# Side-chain swaps in a minibinder against ATP synthase subunit delta

The target was ATP synthase subunit delta from Parabacteroides, or possibly one domain of it: MDLGTISSRYARALFSLAKEKGQENAVYEDIKMLNTSFTLAPALKTALCNPIVPTEKKEKLLIDAGGRETSELYKRFIRLILNHRRESCLLFITYIYIHLYRTDKRITRIIFSSAAPVSEKTEKHLIEKLQQETGNIIEFSGEVKPELIGGFRLRMGNYRLDASYAGRLRDIRERLLQSK

The starting binder was a 75-residue helical protein: SSKEAAKEAEEEEKEIEATAGEEEALGDSEAGINGRIELALWREKIKAEKDPEEKLDMILVYKVLKNILLKVYNQ

This is the structural model for those sequences.
């Protein structure tokens, strides 16, 4: 059985159990932190693969890598992985869990760019309104770009809208000048 | 189910068309006119889309954009 198949089994089992217990968000935060820890500390993977390192020390390392206060379900999962000697799968398990969680939850990330500032109060009201309308978790970023003047840009999931006059004029000018 | 998505998409499309008049609140400034044009163009794209799940995603984009523009430019 290959690494991808084994990792998928563990990730799906963890996600299914976490959902059953209503803890999938808490485990998601722990798993994201573990994924980040692998990226920031490449030696973490080396330590996990070292047979001289006692299992108890690997457990403490992995619990600390999940963040300041990890969920009990995360800790039980780490112990399960170590008991099964599957610590080499952990990085792949984190990617698969994150994917499963994001697919199951509709997290909508919005980036809005304009010359007009969006106040902190307006942003808060927008997030509340959009969450009520969509039923999704909203992550909003307002960017001030004075060069946009009367235009704007919106990025939302796979959708990108660019209604900037500067961009349209530049595209037209570049097309007229493209003969080299 | 795909039948439930098609019914939902039809209902949501009727809603955004019924409330399209709210776009007039963006006014006649350069930003307001640009916003009204973009919202109208997006409604046409939604109307042409045949996949109900894609249509629902595009309706969400329309609703998000409309809310942002009204909060930012409605003065």
């Amino acid at each position: 059985m290959d690494l991808g198949t084994i990792s998928s089994r563990y990730a799906r089992a963890l996600f299914s159990l976490a959902k059953e217990k209503g803890q999938e968000n808490a485990v998601y935060e722990d798993i994201k932190m573990l994924n980040t820890s692998f990226t920031l500390a490449p030696a973490l993977k080396t330590a996990l693969c070292n047979p001289i390192v006692p299992t108890e020390k690997k457990e403490k390392l992995l619990i600390d890598a999940g963040g300041r206060e990890t969920s009990e379900l995360y800790k039980r999962f780490i112990r399960l992985i170590l008991n099964h000697r599957r610590e080499s799968c952990l990085l792949f398990i984190t990617y698969i869990y994150i994917h499963l969680y994001r697919t199951d939850k509709r997290i909508t990330r919005i980036i809005f760019s304009s010359a007009a500032p969006v106040s902190e109060k307006t942003e808060k009201h927008l997030i509340e309104k959009l969450q009520q309308e969509t039923g999704n978790i909203i992550e909003f970023s307002g960017e001030v770009k004075p060069e946009l003047i009367g235009g704007f840009r919106l990025r939302m999931g796979n959708y990108r809208l660019d209604a900037s006059y500067a961009g349209r004029l530049r595209d037209i000018r570049e097309r007229l000048l493209q003969s080299k | 189910s795909s039948k439930e998505a098609a019914k939902e998409a039809e209902e949501e499309e009727k809603e955004i068309e019924a409330t399209a008049g709210e776009e007039e609140a963006l006014g006649d400034s350069e930003a307001g006119i640009n916003g009204r044009i973009e919202l109208a163009l997006w409604r046409e794209k939604i109307k042409a889309e045949k996949d109900p799940e894609e249509k629902l995603d595009m309706i969400l984009v329309y609703k998000v954009l409309k809310n942002i523009l009204l909060k930012v430019y409605n003065q």

The site lay on the target's strands and flanking helices. Binder helix 3 covered a hydrophobic patch including target Ile110, Phe112, Leu126, Leu130, Phe152, Leu154 and Met156, while helix 2 reached target Tyr159, Leu161, Tyr165 and Arg168. Throughout, residues numbered above 100 are the target's and the rest are the binder's.

Every structure and every gain, loss or tie described here was computed, not measured. Each trial was compared with the parent sequence, meaning the best design up to that point.

## Trial 1: p.Val64Ala/p.Tyr73Phe

On binder helix 3, Val64 lay against target Ile110, Leu130 and Met156, while Tyr73 only grazed the surface around target Phe152. The variant was predicted to bind far worse and was discarded. It had no reliable pose to inspect. Alanine may have been too small for the hydrophobic space at 64, although the swaps were not tested separately.

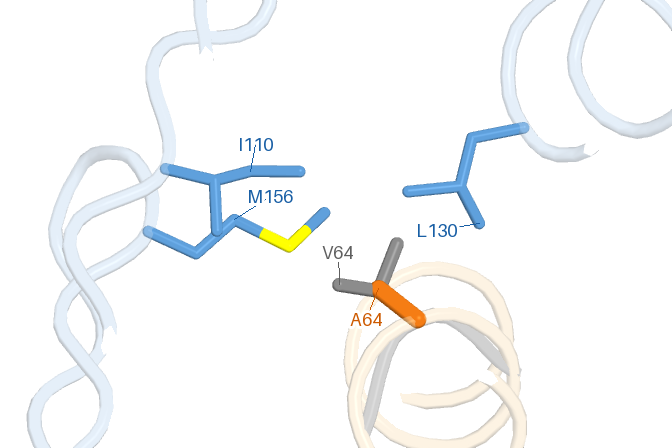
p.Val64Ala overlaid on the parent's pose near target Ile110, Leu130 and Met156, with the old side chain gray, the new one orange and target residues blue. Throughout, dashed lines are the polar contacts of just the one model drawn; the text goes by what most predictions agree on, which may be fewer bonds.

## Trial 2: p.Met58Leu/p.Leu60Phe/p.Ile68Gln

Along helix 3, Met58 touched target Tyr159, Leu60 touched Thr134 and Met156, and Ile68 sat among Phe112, Leu126 and Phe140. This variant showed greatly reduced predicted binding and was dropped. The model could not place it with confidence. Burying glutamine's polar amide among hydrocarbons was a plausible cost, though either other swap could have contributed.

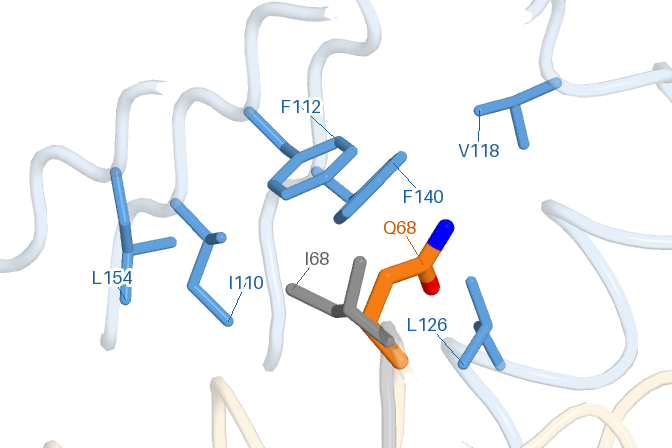
p.Ile68Gln overlaid on the parent's pose among target Ile110, Phe112, Leu126, Phe140 and Leu154.

## Trial 3: p.Trp42Phe/p.Lys71Phe

Trp42 on helix 2 rested on target Tyr159 and Leu161, and Lys71 on helix 3 brushed Thr122 and Leu126. Once these swaps were introduced, the modelled interaction strengthened, and the variant became the parent sequence.

Phe71 lay along target Thr122, His125, Leu126 and Lys129, whereas Phe42 kept only Tyr159. Covering the target helix with a ring may have outweighed the losses, which included binder Glu54's hydrogen bond to Tyr159.

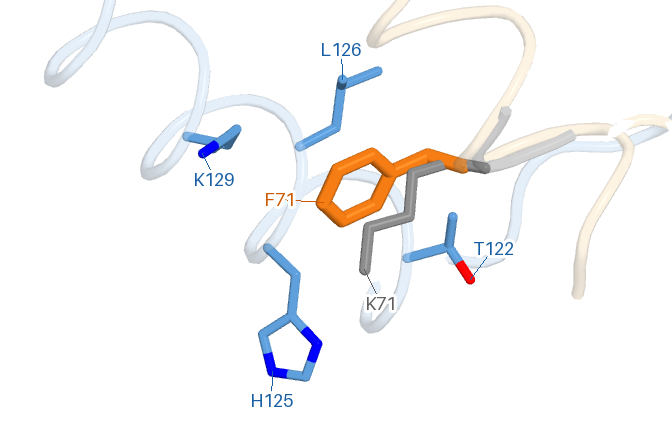
p.Lys71Phe beside target Thr122, His125, Leu126 and Lys129.

## Trial 4: p.Glu30Pro/p.Val72Phe

Glu30, at the start of helix 2, touched and hydrogen-bonded to target Tyr165. Val72 on helix 3 touched Phe112. In the prediction, the variant looked like a better binder than the parent sequence and replaced it.

The pose shifted, and binder Glu54 regained its bond to Tyr159. Pro30 stayed against Tyr165 without a hydrogen bond, while Phe72 reached Thr122 and Leu126 as well as Phe112. Proline suits a helix's first turn and the larger ring probably buried more surface, so either could have helped.

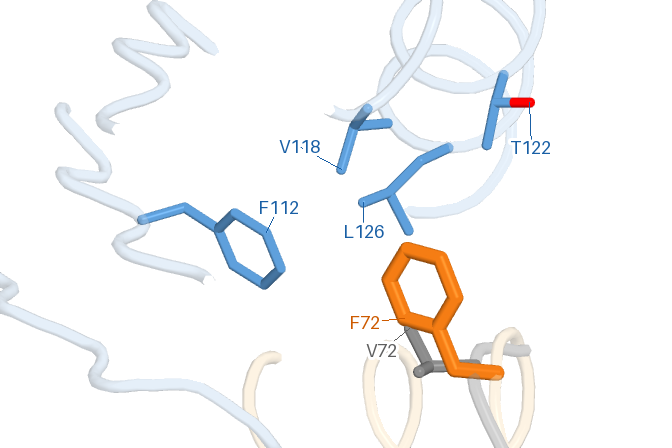
p.Val72Phe near target Phe112, Val118, Thr122 and Leu126, with the old binder overlaid on the new pose.

## Trial 5: p.Val64Ile

Binder Val64 now nestled against target Ile110, Leu154 and Met156. Honestly, the computed result looked like a big step backward, and valine stayed. Ile64 kept Ile110 and Met156 but traded Leu154 for Thr108. Since isoleucine adds just one carbon, this space seemed to demand a close fit as well as hydrophobicity.

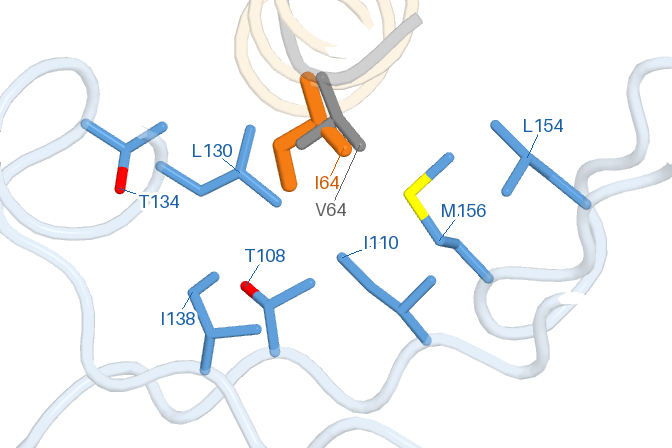
p.Val64Ile among target Thr108, Ile110, Leu154 and Met156.

## Trial 6: p.Leu60Ala/p.Ile68Gln

Binder Leu60 touched target Thr134, and Ile68 was surrounded by Phe112, Leu126, Leu130, Phe152 and Leu154. Predicted recognition of the target was far poorer, so the parent sequence stood. No trustworthy pose emerged. Glutamine at 68 had now featured in two such results, suggesting a need for a nonpolar residue there, but position 60 had also changed both times.

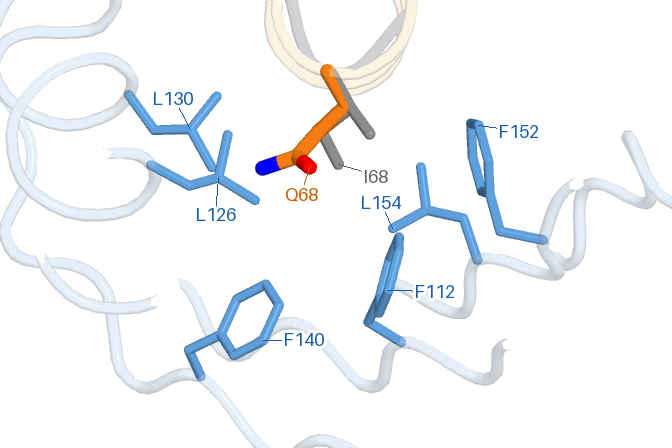
p.Ile68Gln overlaid on the parent's pose among target Phe112, Leu126, Leu130, Phe152 and Leu154.

## Trial 7: p.Gly32Ala

Gly32 on binder helix 2 had no consistent contact with the target. The variant probably bound better, according to the model, and was carried forward. Ala32 made no lasting contact either, so the interface offered no explanation. Alanine favors helices more than glycine does and may have steadied helix 2.

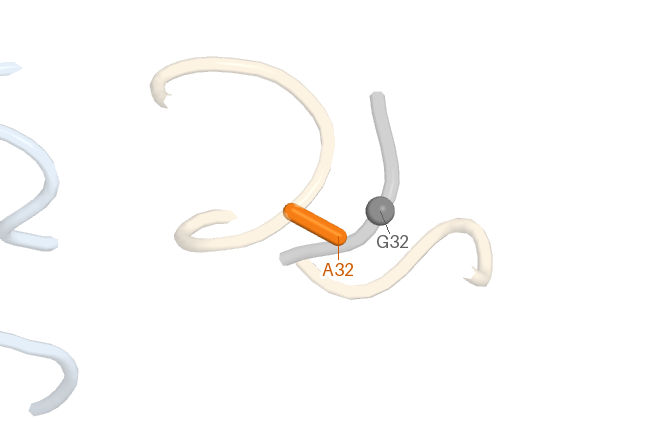
p.Gly32Ala, with no target residue close enough to be drawn.

## Trial 8: p.Ala25Lys/p.Leu65Phe/p.Tyr73Phe

Ala25 on helix 1 lay off the interface. On helix 3, Leu65 touched target Phe152, Leu154 and Leu161, and Tyr73 touched Phe152. The variant showed improved predicted binding and became the parent sequence.

Phe65 spread across target Leu154, Met156, Tyr159, Arg160 and Leu161, while Phe73 kept Phe152 and Lys25 stayed clear. The broad ring at 65 was the likeliest contributor, though it was not isolated. Phe73's acceptance here also pointed toward Ala64 as the problem in trial 1.

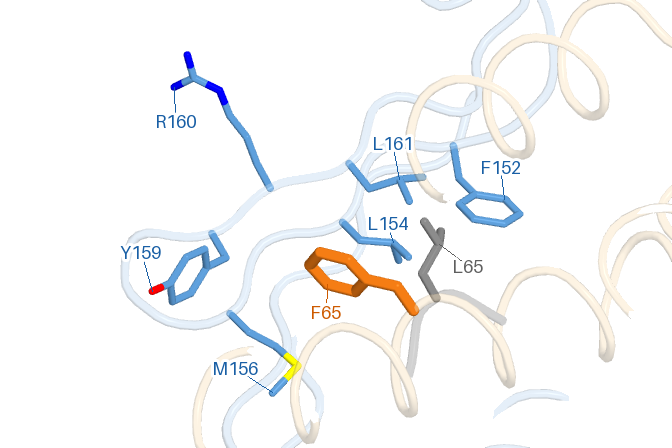
p.Leu65Phe against target Leu154, Met156, Tyr159, Arg160 and Leu161.

## Trial 9: p.Asp57Glu

Asp57 on helix 3, originally salt-bridged to target Arg106, no longer held a regular contact. With this swap, the computed interaction persisted essentially unaltered, and the parent sequence was retained. Glu57 just reached target Tyr159. A longer side chain with the same charge apparently mattered little at the rim.

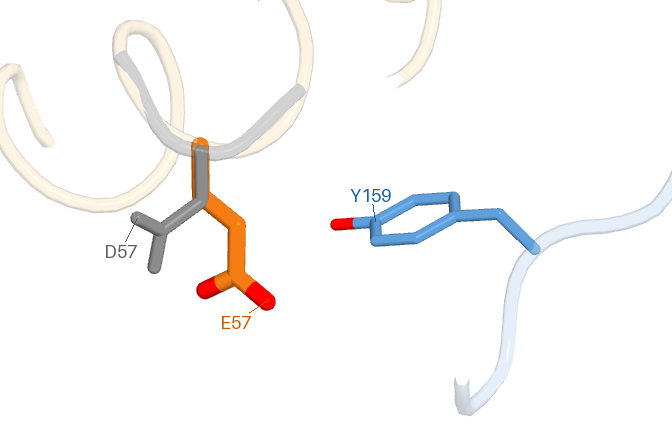
p.Asp57Glu near target Tyr159.

## Trial 10: p.Asn34Met/p.Glu38Pro

On helix 2, Asn34 hydrogen-bonded to the backbone of target Asp162 and touched Arg168, while Glu38 lay against Leu161 and Asp162. The modelled variant looked like a much worse binder than the parent sequence and was set aside.

Met34 touched Ala163 and Arg168 but lost the hydrogen bond, and Pro38 kept only Leu161. Binder Ala31 and Ile33 also lost contacts. A mid-helix proline, lacking a backbone NH, may have distorted helix 2 and compounded the missing bond.

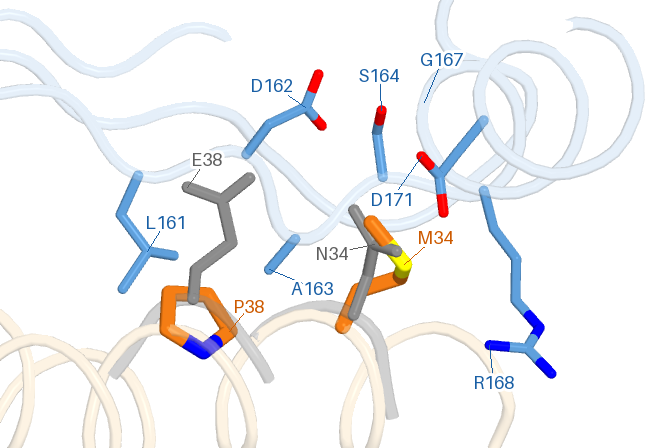
p.Asn34Met/p.Glu38Pro beside target Leu161, Asp162, Ala163 and Arg168.

## Trial 11: p.Glu38Asn/p.Val61Glu

Binder Glu38 touched target Leu161 and Asp162, and Val61 on helix 3 sat on Met156 and Tyr159. The prediction was, frankly, a large setback, and neither swap was kept. Asn38 retained Leu161 and hydrogen-bonded to the Asp162 backbone, while Glu61 had valine's old neighbors. Pressing a charge onto that largely nonpolar surface was the more likely penalty.

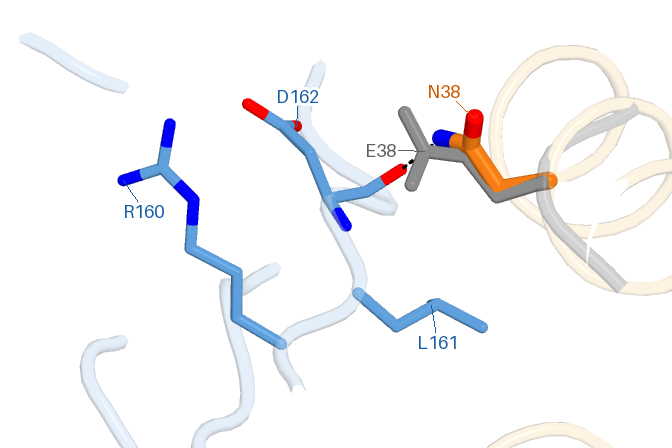
p.Glu38Asn beside target Arg160, Leu161 and Asp162.

## Trial 12: p.Ala31Asp/p.Leu69Phe

Ala31 on helix 2 touched target Ser164 and Tyr165, and Leu69 on helix 3 touched Phe152 and Leu161. Computed recognition was much poorer, leaving the parent sequence in place.

Asp31 gained a hydrogen bond to Tyr165 and a salt bridge with Arg168, and Phe69 added Ala163. However, binder Pro30 came off Tyr165 and Arg168, and Ile33 came off Arg168. Either larger side chain may have displaced the start of helix 2, costing more than the new bonds returned.

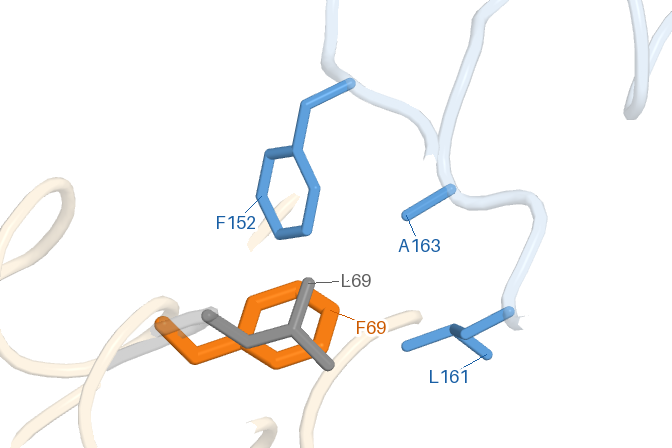
p.Leu69Phe beside target Phe152, Leu161 and Ala163.

## Trial 13: p.Phe65Leu/p.Phe71Ile

Binder Phe65 spanned target Leu154, Met156 and Tyr159 through Leu161, while Phe71 covered Thr122, His125 and Leu126. The variant was expected to bind far worse, so both rings stayed.

Leu65 held only Leu154 and Leu161, Ile71 traded Thr122 for Lys129, and binder Glu54 lost its bond to Tyr159. Despite some gains elsewhere, aliphatic side chains seemed to cover these surfaces less well, though the cost could not be divided between them.

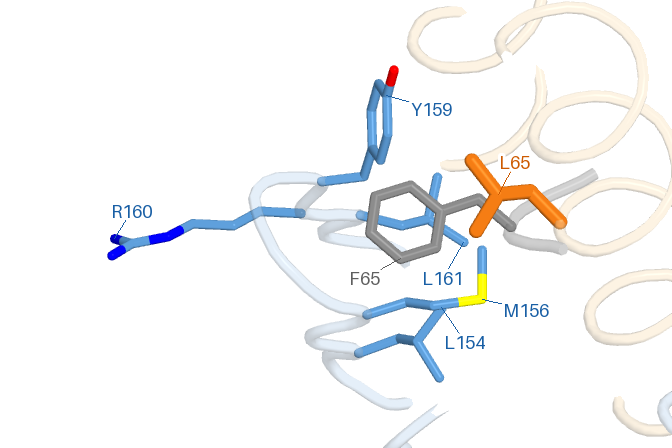
p.Phe65Leu against target Leu154, Met156, Tyr159, Arg160 and Leu161.

## Trial 14: p.Leu26Ile/p.Ile37Thr/p.Asp57Glu

Leu26, in a binder loop, and Asp57 on helix 3 had no persistent target contacts, and Ile37 on helix 2 skimmed target Arg168. The variant showed improved binding in the model and became the parent sequence.

Ile26 and Thr37 made no steady contact, and Glu57 only brushed Arg106 and Tyr159, so contacts did not explain the gain. Glu57 alone had been neutral, which pointed to the other swaps or to the combination.

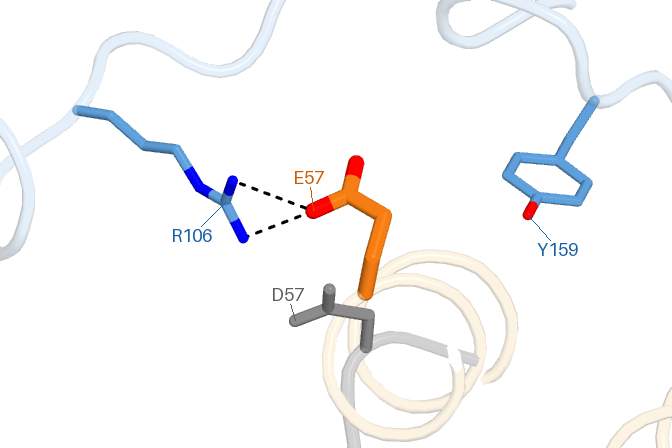
p.Asp57Glu near target Arg106 and Tyr159.

## Trial 15: p.Ser29Phe/p.Val61Phe

Ser29, in the loop before helix 2, grazed target Tyr165, and Val61 rested on Met156 and Tyr159. Once the swaps were made, the predicted interaction weakened, and the variant was dropped.

Phe29 still only grazed Tyr165. Phe61 extended over target Leu154 to Met156 and Tyr159 to Leu161, but binder Val64 and Phe65 both lost Met156. The new ring probably competed with its neighbors for surface they already covered.

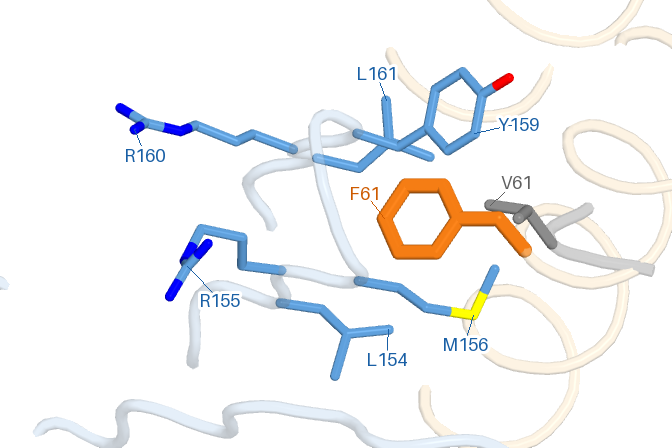
p.Val61Phe against target Leu154, Arg155, Met156, Tyr159, Arg160 and Leu161.

## Trial 16: p.Phe42Ala

Phe42 on helix 2 leaned on target Tyr159. The modelled variant looked like a worse binder than the parent sequence, so phenylalanine remained. Ala42 no longer reached the target, and binder Asn34 lost its hydrogen bond to the Asp162 backbone. The ring seemed both to cover Tyr159 and to help seat helix 2.

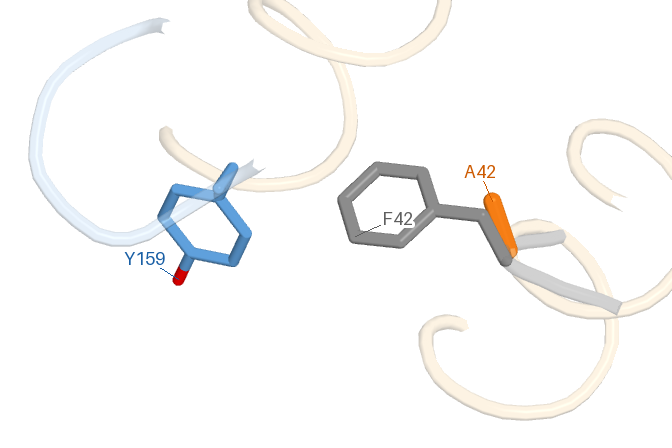
p.Phe42Ala near target Tyr159.

## Trial 17: p.Glu38Leu/p.Glu54Asp/p.Val64Leu

Binder Glu38 touched target Leu161 and Asp162, hydrogen-bonding to the latter's backbone. On helix 3, Glu54 hydrogen-bonded to Tyr159, and Val64 touched Ile110 and Met156. The mutant looked like a major step backward in the prediction and was discarded.

Leu38 kept its packing without the hydrogen bond, the shorter Asp54 lost Tyr159, and Leu64 added Leu130 and Thr134. The missing bonds, crowding at 64 like that suspected for isoleucine, or both could have been responsible.

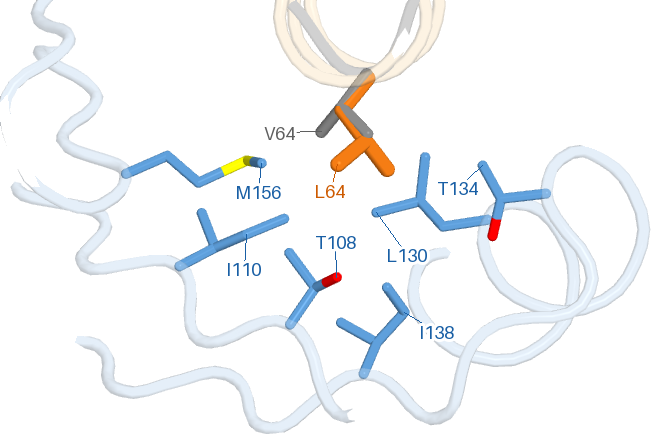
p.Val64Leu among target Ile110, Leu130, Thr134 and Met156.

## Trial 18: p.Ala31Ser/p.Glu57Gly/p.Phe72Asp

Binder Ala31 touched target Ser164 and Tyr165, Glu57 skimmed Arg106 and Tyr159, and Phe72 lay against Phe112, Thr122, Leu126 and Phe152. Predicted recognition was poorer, and the parent sequence stood.

Ser31 kept alanine's contacts, but Gly57 and Asp72 held none, and binder Glu38 and Leu39 came off Leu161. Replacing a well-packed ring with a charge was the likeliest cost, although glycine may also have loosened helix 3.

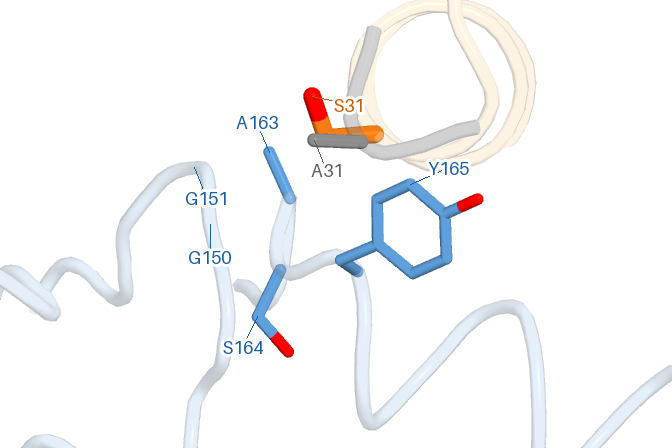
p.Ala31Ser near target Gly150, Ala163, Ser164 and Tyr165.

## The final design

The best design came from trial 14 and carried the swaps of trials 3, 4, 7, 8 and 14. It had a confidently modelled interface and was predicted to bind far better than the starting binder.

Its sequence was: SSKEAAKEAEEEEKEIEATAGEEEKIGDSPAAINGRTELALFREKIKAEKDPEEKLEMILVYKVFKNILLFFFNQ

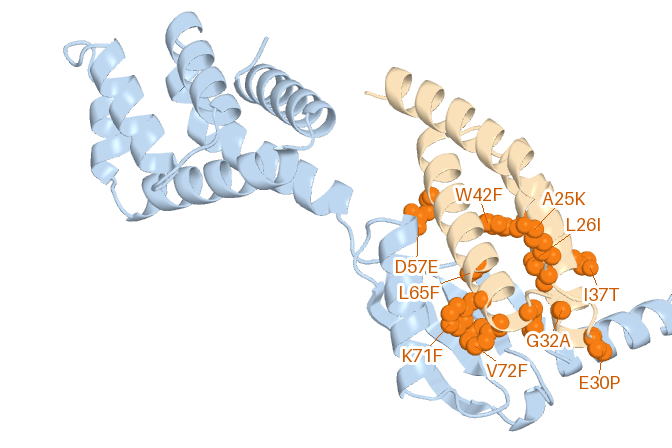
The final complex, with the target pale blue, the binder pale orange and side chains that differ from the start as orange spheres.

## What the predictions favor at this site

The predictions favored a hydrophobic face on binder helix 3, with side chains sized to their positions. Its center held valine at 61 and 64, isoleucine at 68 and leucine at 69, over target Ile110, Phe152, Leu154, Met156 and their neighbors. Phenylalanine was favored at 65 across the target strands, and at 71 and 72 against target Thr122 and Leu126, although these swaps always came with others.

On helix 2, the models preferred a ring at 42 against target Tyr159, compact Pro30 and Ala31 against Tyr165, and helix-forming alanine at 32. They also favored keeping binder Asn34 and Glu38, hydrogen-bonded to the target Asp162 backbone, and Glu54, bonded to Tyr159.

The changes to avoid, mostly inferred from combined swaps, were resizing Val64, adding bulk at 61, placing polar or charged groups at 61, 68 or 72, and putting proline in the middle of helix 2. Extra contacts, even a salt bridge, did not bring a predicted gain when they came at the expense of neighboring packing.